# Shaping a nanobody against a Paenibacillus DUF2642 protein

How does a binder grip a surface where greasy side chains lie beside charged and polar ones? Covering the former sheds water profitably, while burying the latter costs energy unless they find new partners. A helix and nearby strands pose this problem on our target, a DUF2642 domain-containing protein from Paenibacillus. Every structure and verdict here is computed, and none has been tested by experiment.

The target sequence is: MYYEAGRPTMPMSSATAVPPGKYMYTPELPHLMQALRPTYWVVTEPVFMDHLLMHVDQKIRLETAAGPLAGTLAGVAVDHVQIDVNGVPHHVRLSQIVYFTKA

The starting nanobody is: EVQLVESGGGLVQTGGSLRLSCTASGSLSGFIWLGWYRQVPGTQYELVAGIRLALNARYEDSVKGRFTISRDNAKNTLYLQMNSLKPEDTGMYYCAGLVATSTNKSWGQGTQVTVSS

Modelled complex:
Amino acid sequence: MYYEAGRPTMPMSSATAVPPGKYMYTPELPHLMQALRPTYWVVTEPVFMDHLLMHVDQKIRLETAAGPLAGTLAGVAVDHVQIDVNGVPHHVRLSQIVYFTKA
Amino acid sequence: EVQLVESGGGLVQTGGSLRLSCTASGSLSGFIWLGWYRQVPGTQYELVAGIRLALNARYEDSVKGRFTISRDNAKNTLYLQMNSLKPEDTGMYYCAGLVATSTNKSWGQGTQVTVSS
Repeated sequence: MYYEAGRPTMPMSSATAVPPGKYMYTPELPHLMQALRPTYWVVTEPVFMDHLLMHVDQKIRLETAAGPLAGTLAGVAVDHVQIDVNGVPHHVRLSQIVYFTKA
Repeated sequence: EVQLVESGGGLVQTGGSLRLSCTASGSLSGFIWLGWYRQVPGTQYELVAGIRLALNARYEDSVKGRFTISRDNAKNTLYLQMNSLKPEDTGMYYCAGLVATSTNKSWGQGTQVTVSS
């Protein structure tokens, strides 16, 4: 695993303040630690997300890992969707959607 | 919190045209979905036109060919060009959008469009 320019390529804990090895004190270190906020990698499916966006406010059928859901696609976010089934919002993680169809 | 503000509504005769504007308080480019919605008295909200980022527009069948959605990123504004207006187009028109971090739409306050016979 490695860091790319300014972005880590793997999840890191924000609680780690002192790496192994030698540690040098500087008065700027507390401010630097505040600036080193943790960055998490989120698996995204941007083309799948864009295809879902084609159907905002339309009735769709999702095949999820927990079974089928049919309802109105009320919203799409980077990691989940909201589908309203009989007036009840369901928040379904993108990673748990196998496929969808127009209902 | 990005706010959306609609303008350009008004009274127009059948066959006339209006252009609605929706201006964002922040960057419009942060929205992954933008749409125009209308509510005709006694009905539910309906999507009139929607646009994803910079890709294909989607239109309700009753307005296809008459309405055109567009965005001007330099002016931070979403437009709805409404041509060949009919009395059934009368209603309160809202701009709404989705950002990538939420499934809840951000809504404007609405602008009234009234089409007289």

Numbering runs sequentially along each chain, without an antibody scheme. Substitutions always belong to the binder, and each candidate is made from, and compared with, the incumbent, the best design so far.

Initially, the binder's CDR1 loop rests on target Leu53 and Val56, CDR2 meets the helix around target Asp50, and CDR3 lies along target residues 74 to 82. Binder Tyr37, in the framework, and Lys105 engage target Asp57.

## p.Arg52Thr + p.Leu53Tyr

What follows when CDR2 trades a charge for a hydroxyl and gains a ring? The candidate is superior by the score and becomes the incumbent.

Thr52 gives up arginine's salt bridge to target Asp50 but hydrogen-bonds to that residue and still packs against target Leu53 and Met54. Binder Leu53 had no steady partner, whereas Tyr53 covers target Pro46, Met49, Asp50 and Leu53 and bonds to the Pro46 backbone. Binder Asn56 and Trp33 also gain helix contacts. Fuller coverage probably helps, though neither substitution can claim sole credit.

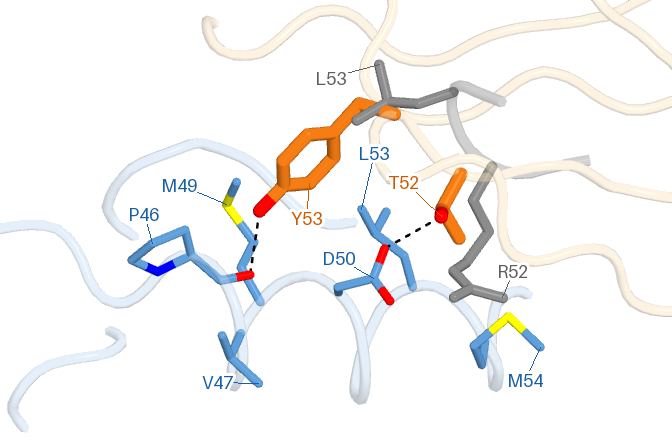
Here p.Arg52Thr + p.Leu53Tyr appears beside target Pro46, Asp50, Leu53 and Met54, with old side chains gray, new ones orange and target residues blue. In every panel, a dashed line is a polar contact in that particular model; some don't hold up in repeat predictions, and the text doesn't count them.

## p.Trp33Val + p.Ser102Ile

How do branched hydrocarbons fare in CDR1 and CDR3? The predicted effect is strongly negative.

No reliable pose emerges. Trp33 covered target Leu53 and Val56, while Ser102 only grazed target Val76 and Ala77. Losing the broad indole is the likelier cause, but isoleucine may contribute.

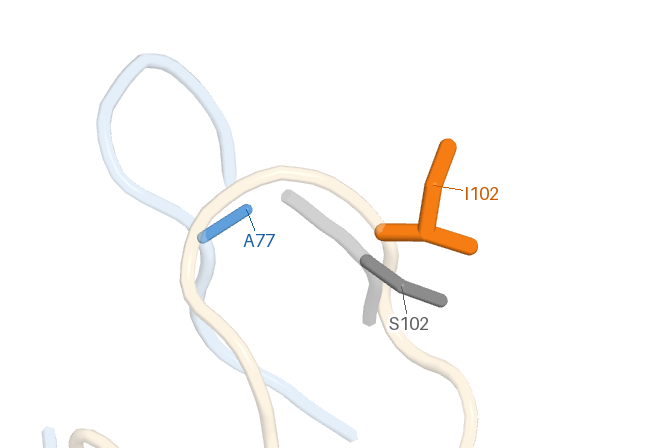
The p.Ser102Ile substitution, laid onto the incumbent's pose, is shown near target Ala77.

## p.Leu98Ile + p.Thr103Gln

What about a leucine isomer and a longer polar side chain in CDR3? This pair is far inferior by the score.

Ile98 keeps target Val56 but loses Gly75. Gln103 adds hydrogen bonds to target His80 and His91, yet gives up threonine's packing on target Val76, Val81 and Gln82. Binder Lys105 also loses its bond to the target's Ala74 backbone. Extra hydrogen bonds apparently cannot offset a looser fit.

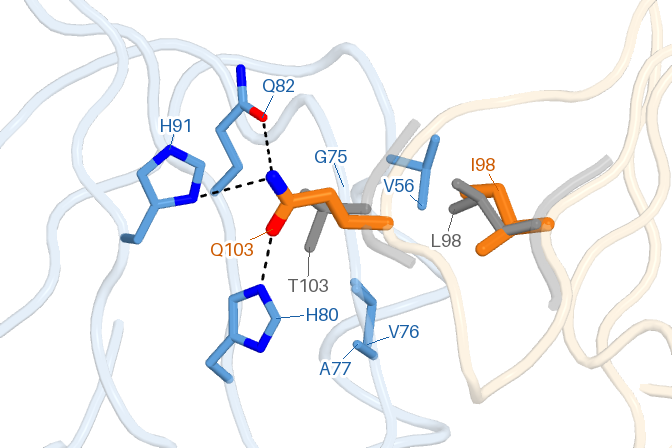
Target Val56, Gly75, His80, Gln82 and His91 accompany p.Leu98Ile + p.Thr103Gln.

## p.Arg58Lys + p.Thr103Lys

How does lysine serve in both CDR2 and CDR3? It is computed to be highly unfavorable.

The complex cannot be placed with confidence. Arg58 had bonded to the backbone of target Met54 and Val56, and Thr103 nestled against target Gly75, Val76 and residues 80 to 82. Crowding by a long, charged Lys103 is plausible but unproven.

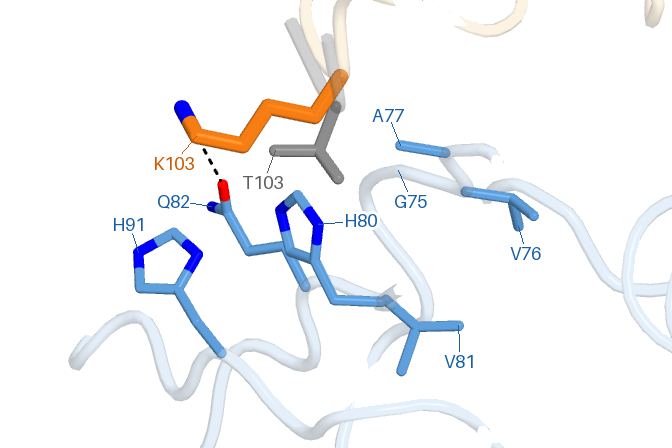
The p.Thr103Lys substitution is drawn with target Gly75, His80, Gln82 and His91.

## p.Thr101Pro

What does proline do within CDR3? Its predicted effect is large and negative.

Thr101 only brushed target Ala77. Pro101 brushes Ala77 and His80, and binder Thr103 gains packing on Ala77. These contacts do not explain the drop, though proline may constrain the loop awkwardly.

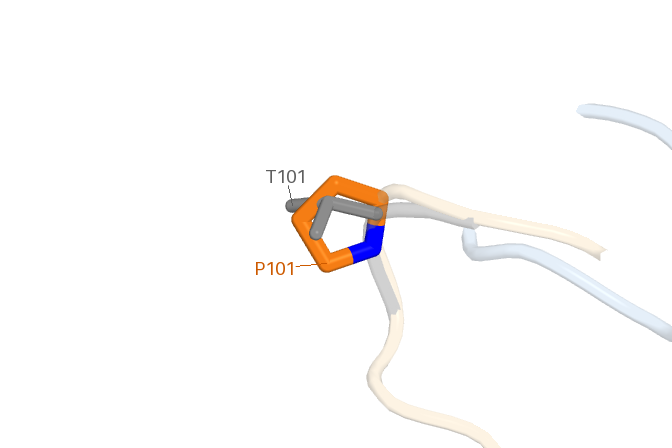
The p.Thr101Pro substitution is shown with no target residue close enough to draw.

## p.Leu98Val

Does one carbon matter at this CDR3 position? By the score, valine is greatly inferior.

Leu98 packed against target Val56 and Gly75, whereas Val98 merely skims target Val76. Like isoleucine, valine branches next to the backbone, so this spot seems to need leucine's shape and reach.

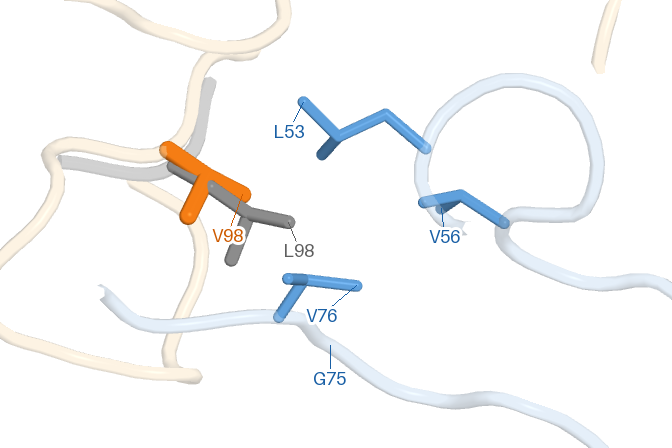
Target Leu53, Val56, Gly75 and Val76 are drawn around p.Leu98Val.

## p.Thr52Ile + p.Arg58Lys

How does CDR2 respond to losing a hydroxyl and swapping one cation for another? The computed result is very unfavorable.

Ile52 retains target Leu53 and Met54 but loses Asp50. Lys58 lacks arginine's backbone bonds and hardly reaches target Met54 and Gln58. Binder Tyr53 also loses much of its hold, suggesting that the loop sits less snugly.

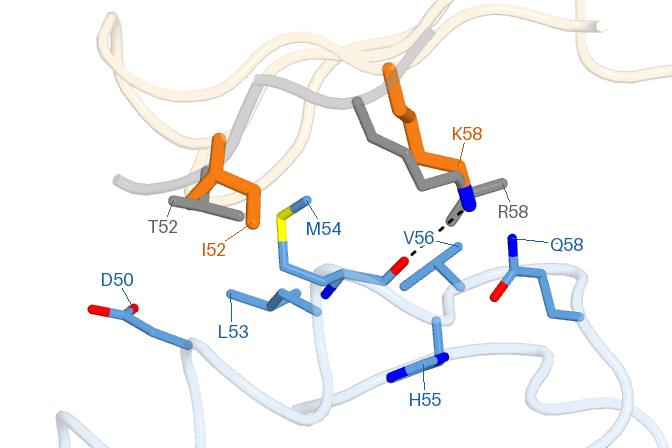
This view shows p.Thr52Ile + p.Arg58Lys with target Asp50, Leu53, Met54 and Gln58.

## p.Ser102Thr

What does an added methyl group do in CDR3? The predicted effect is about neutral, and the incumbent stays.

Both side chains make only glancing contact with target Val76 and Ala77, so the methyl seems to find little to cover.

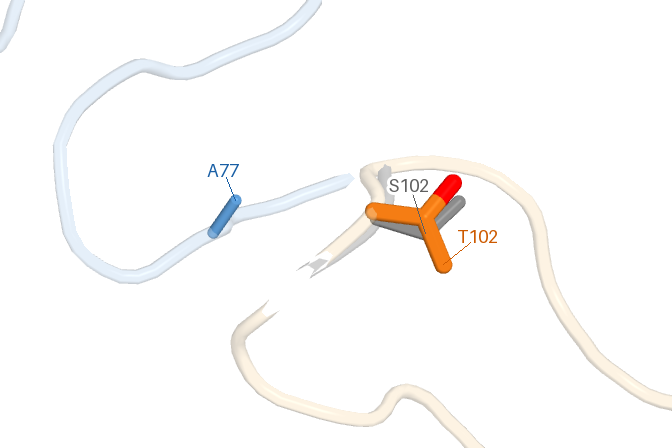
The p.Ser102Thr substitution appears near target Ala77.

## p.Asn56Arg + p.Thr103Gln

What if a CDR2 arginine accompanies glutamine in CDR3? The candidate proves much inferior by the score.

Arg56 turns asparagine's hydrogen bond with target Asp50 into a salt bridge and keeps target Met54. Gln103 bonds to target His80 instead of Gln82 and again loses Val76 and Val81. That recurring loss makes glutamine a suspect, without clearing arginine.

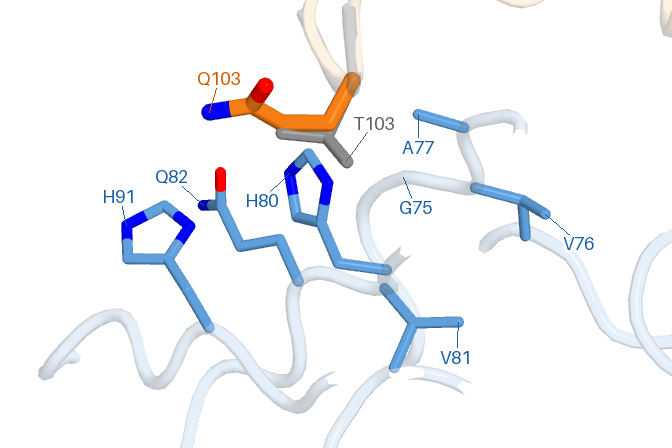
Target Gly75, Val76, His80, Gln82 and His91 surround p.Thr103Gln.

## p.Arg58Phe

How does an aromatic ring compare with this CDR2 arginine? Phenylalanine is computed to be favorable, and this candidate becomes the incumbent.

Phe58 packs on target Gln58, giving up arginine's Met54 packing and its bonds to the target backbone. Elsewhere, binder Trp33 gains a hydrogen bond to the backbone of target Leu53, and the backbone of binder Ala54 bonds to target Asp50. The benefit may therefore come from neighbors settling against the helix.

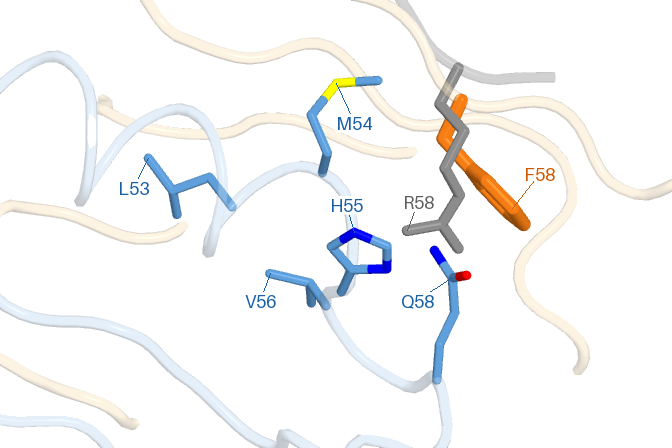
The p.Arg58Phe substitution is shown with target Met54, Val56 and Gln58.

## p.Asn56Leu + p.Thr101Asp

What comes of a greasier CDR2 and an acid in CDR3? The predicted effect is negative.

Leu56 still packs on target Met54 but cannot hydrogen-bond to target Asp50. Asp101, like threonine, scarcely meets target Ala77. The missing bond is the visible cost, although the new charge could also matter.

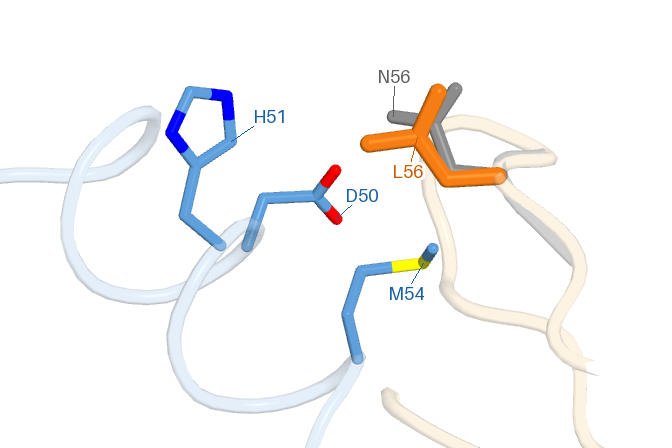
Target Asp50, His51 and Met54 are drawn beside p.Asn56Leu.

## p.Thr52Ile

How does isoleucine fare here as a lone substitution? It is markedly inferior by the score.

The prediction yields no trustworthy pose. Isoleucine keeps threonine's branching but replaces the hydroxyl with an ethyl group, probably depriving target Asp50 of a partner while adding bulk beside it.

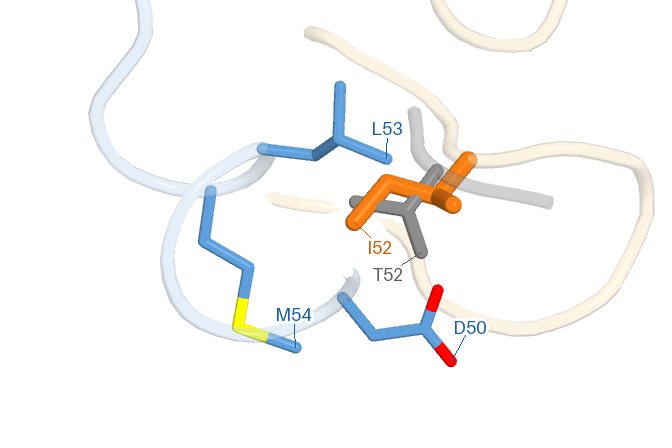
The p.Thr52Ile substitution appears with target Asp50, Leu53 and Met54.

## p.Ala100Arg

What happens when a small CDR3 residue becomes long and charged? The change is computed to be severely unfavorable.

Ala100 formed a backbone-to-backbone hydrogen bond with target Val78, and with arginine the binding mode becomes uncertain. Arginine could make the same bond in principle, so its bulk or charge presumably prevents the close approach.

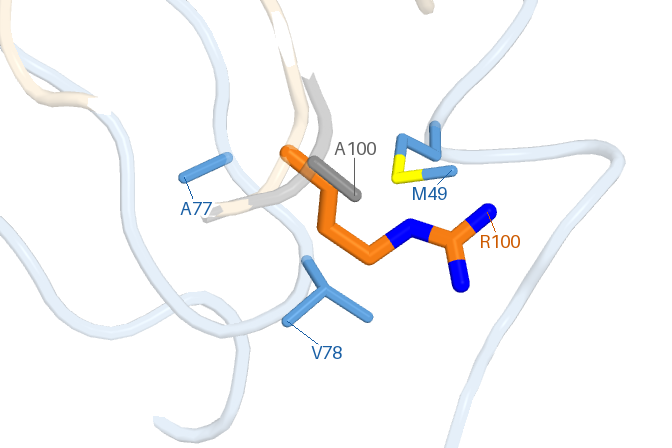
Laid onto the incumbent's pose, p.Ala100Arg is shown with target Met49, Ala77 and Val78.

## p.Thr52Met + p.Leu98Met

How do flexible methionines perform in CDR2 and CDR3? Together they have a sharply negative predicted effect.

No dependable complex results. Met52 has no hydroxyl for target Asp50, and Met98 lacks the fork that leucine set against target Val56 and Gly75. Either loss could be responsible.

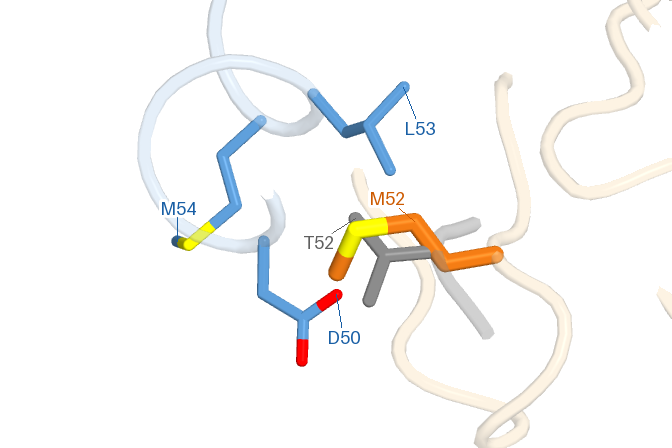
Target Asp50, Leu53 and Met54 accompany p.Thr52Met.

## p.Thr52Gln + p.Thr103Val

What if one threonine lengthens and another keeps its shape but turns nonpolar? The score marks this candidate as far inferior.

Its placement is unresolved. Gln52 may be too long to reproduce threonine's bond to target Asp50, and Val103 has no hydroxyl for target Gln82. The two effects cannot be separated.

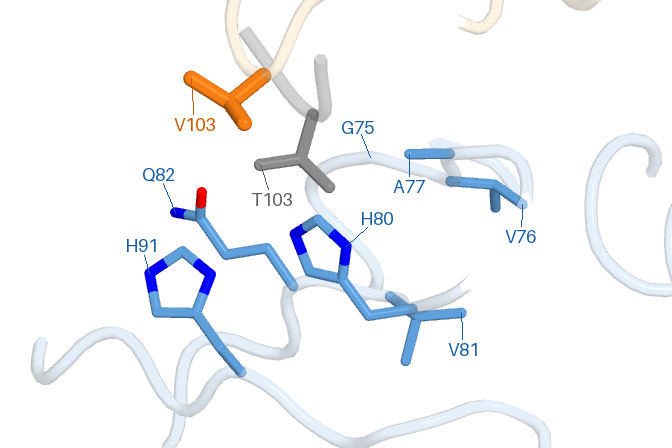
The p.Thr103Val substitution, laid onto the incumbent's pose, sits among target Gly75, Val76, His80 and Gln82.

## p.Asn104Lys

Does a positive charge late in CDR3 make a difference? The score is essentially unchanged, so the incumbent remains.

Asn104 only grazed target Gln82, and Lys104 has no persistent partner. This position seems to lie at the interface's margin.

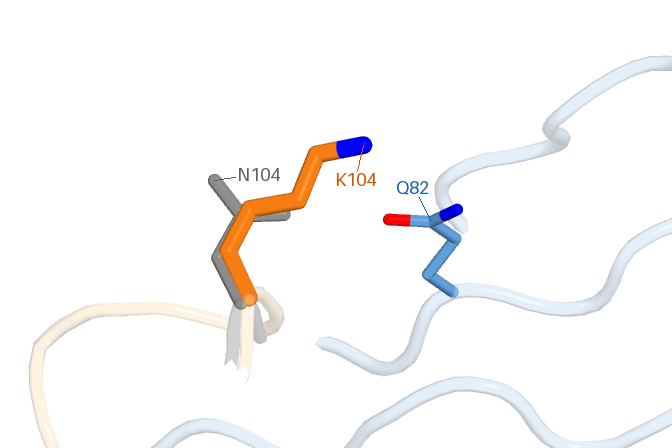
The p.Asn104Lys substitution is drawn near target Gln82.

## p.Tyr53Lys

How does lysine compare with the CDR2 tyrosine? It is computed to be unfavorable.

Lys53 only brushes target Asp50, forming no salt bridge. Tyrosine's packing on target Pro46, Met49 and Leu53 disappears, along with its bond to the Pro46 backbone. This patch apparently prefers a broad ring to a complementary charge.

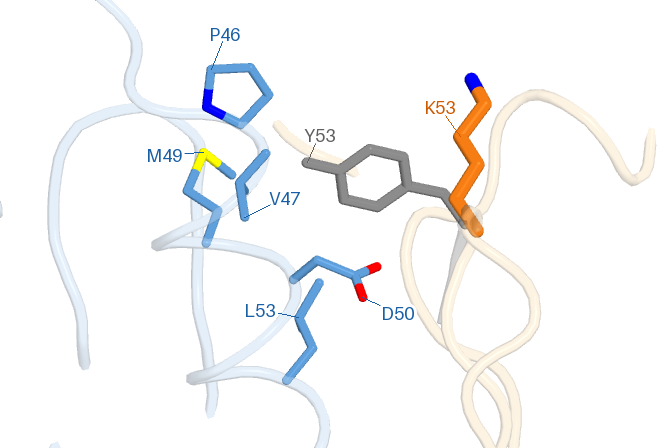
Target Pro46, Met49, Asp50 and Leu53 are shown around p.Tyr53Lys.

## p.Thr52Lys + p.Thr103Leu

What do lysine and leucine make of the two threonine sites? The predicted effect is heavily negative.

No convincing pose is found. Both side chains are larger than threonine, and both remove a hydroxyl, one facing target Asp50 and the other target Gln82. Which matters more is unknown.

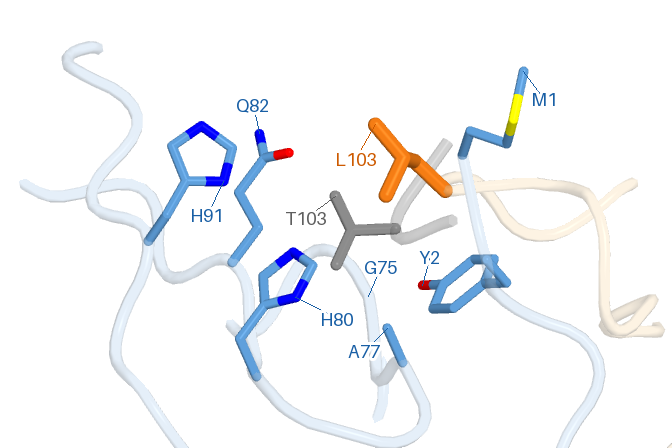
The p.Thr103Leu substitution appears with target Gly75, His80, Gln82 and His91.

## What the predictions favor

The best design carries p.Arg52Thr + p.Leu53Tyr + p.Arg58Phe. It is far superior to the start by the score, with a confidently predicted interface.

Its sequence is: EVQLVESGGGLVQTGGSLRLSCTASGSLSGFIWLGWYRQVPGTQYELVAGITYALNAFYEDSVKGRFTISRDNAKNTLYLQMNSLKPEDTGMYYCAGLVATSTNKSWGQGTQVTVSS

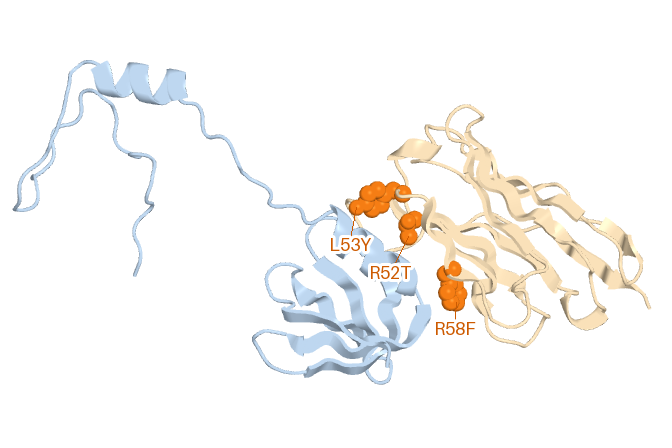
The final complex shows the target in pale blue and the binder in pale orange, with side chains that differ from the start as orange spheres.

Along the helix, the predictions favor uncharged hydrogen-bond donors for target Asp50, supplied by binder Thr52 and Asn56. They also favor aromatic cover: binder Tyr53 over target Pro46 and Met49, Trp33 over target Leu53 and Val56, and Phe58 against target Gln58.

Along the strands, they favor binder Leu98 against target Val56 and Gly75, a small Ala100 beside target Val78, and a compact, polar Thr103 at target Gln82, though that threonine was never replaced alone. Binder Tyr37 and Lys105 pair with target Asp57 but were never varied. Binder positions 102 and 104 tolerate threonine and lysine, respectively, without gain.

The predictions argue against a nonpolar residue at binder position 52, a shorter one at 98, bulk at 100, proline at 101, and trading the ring at 53 for a charge.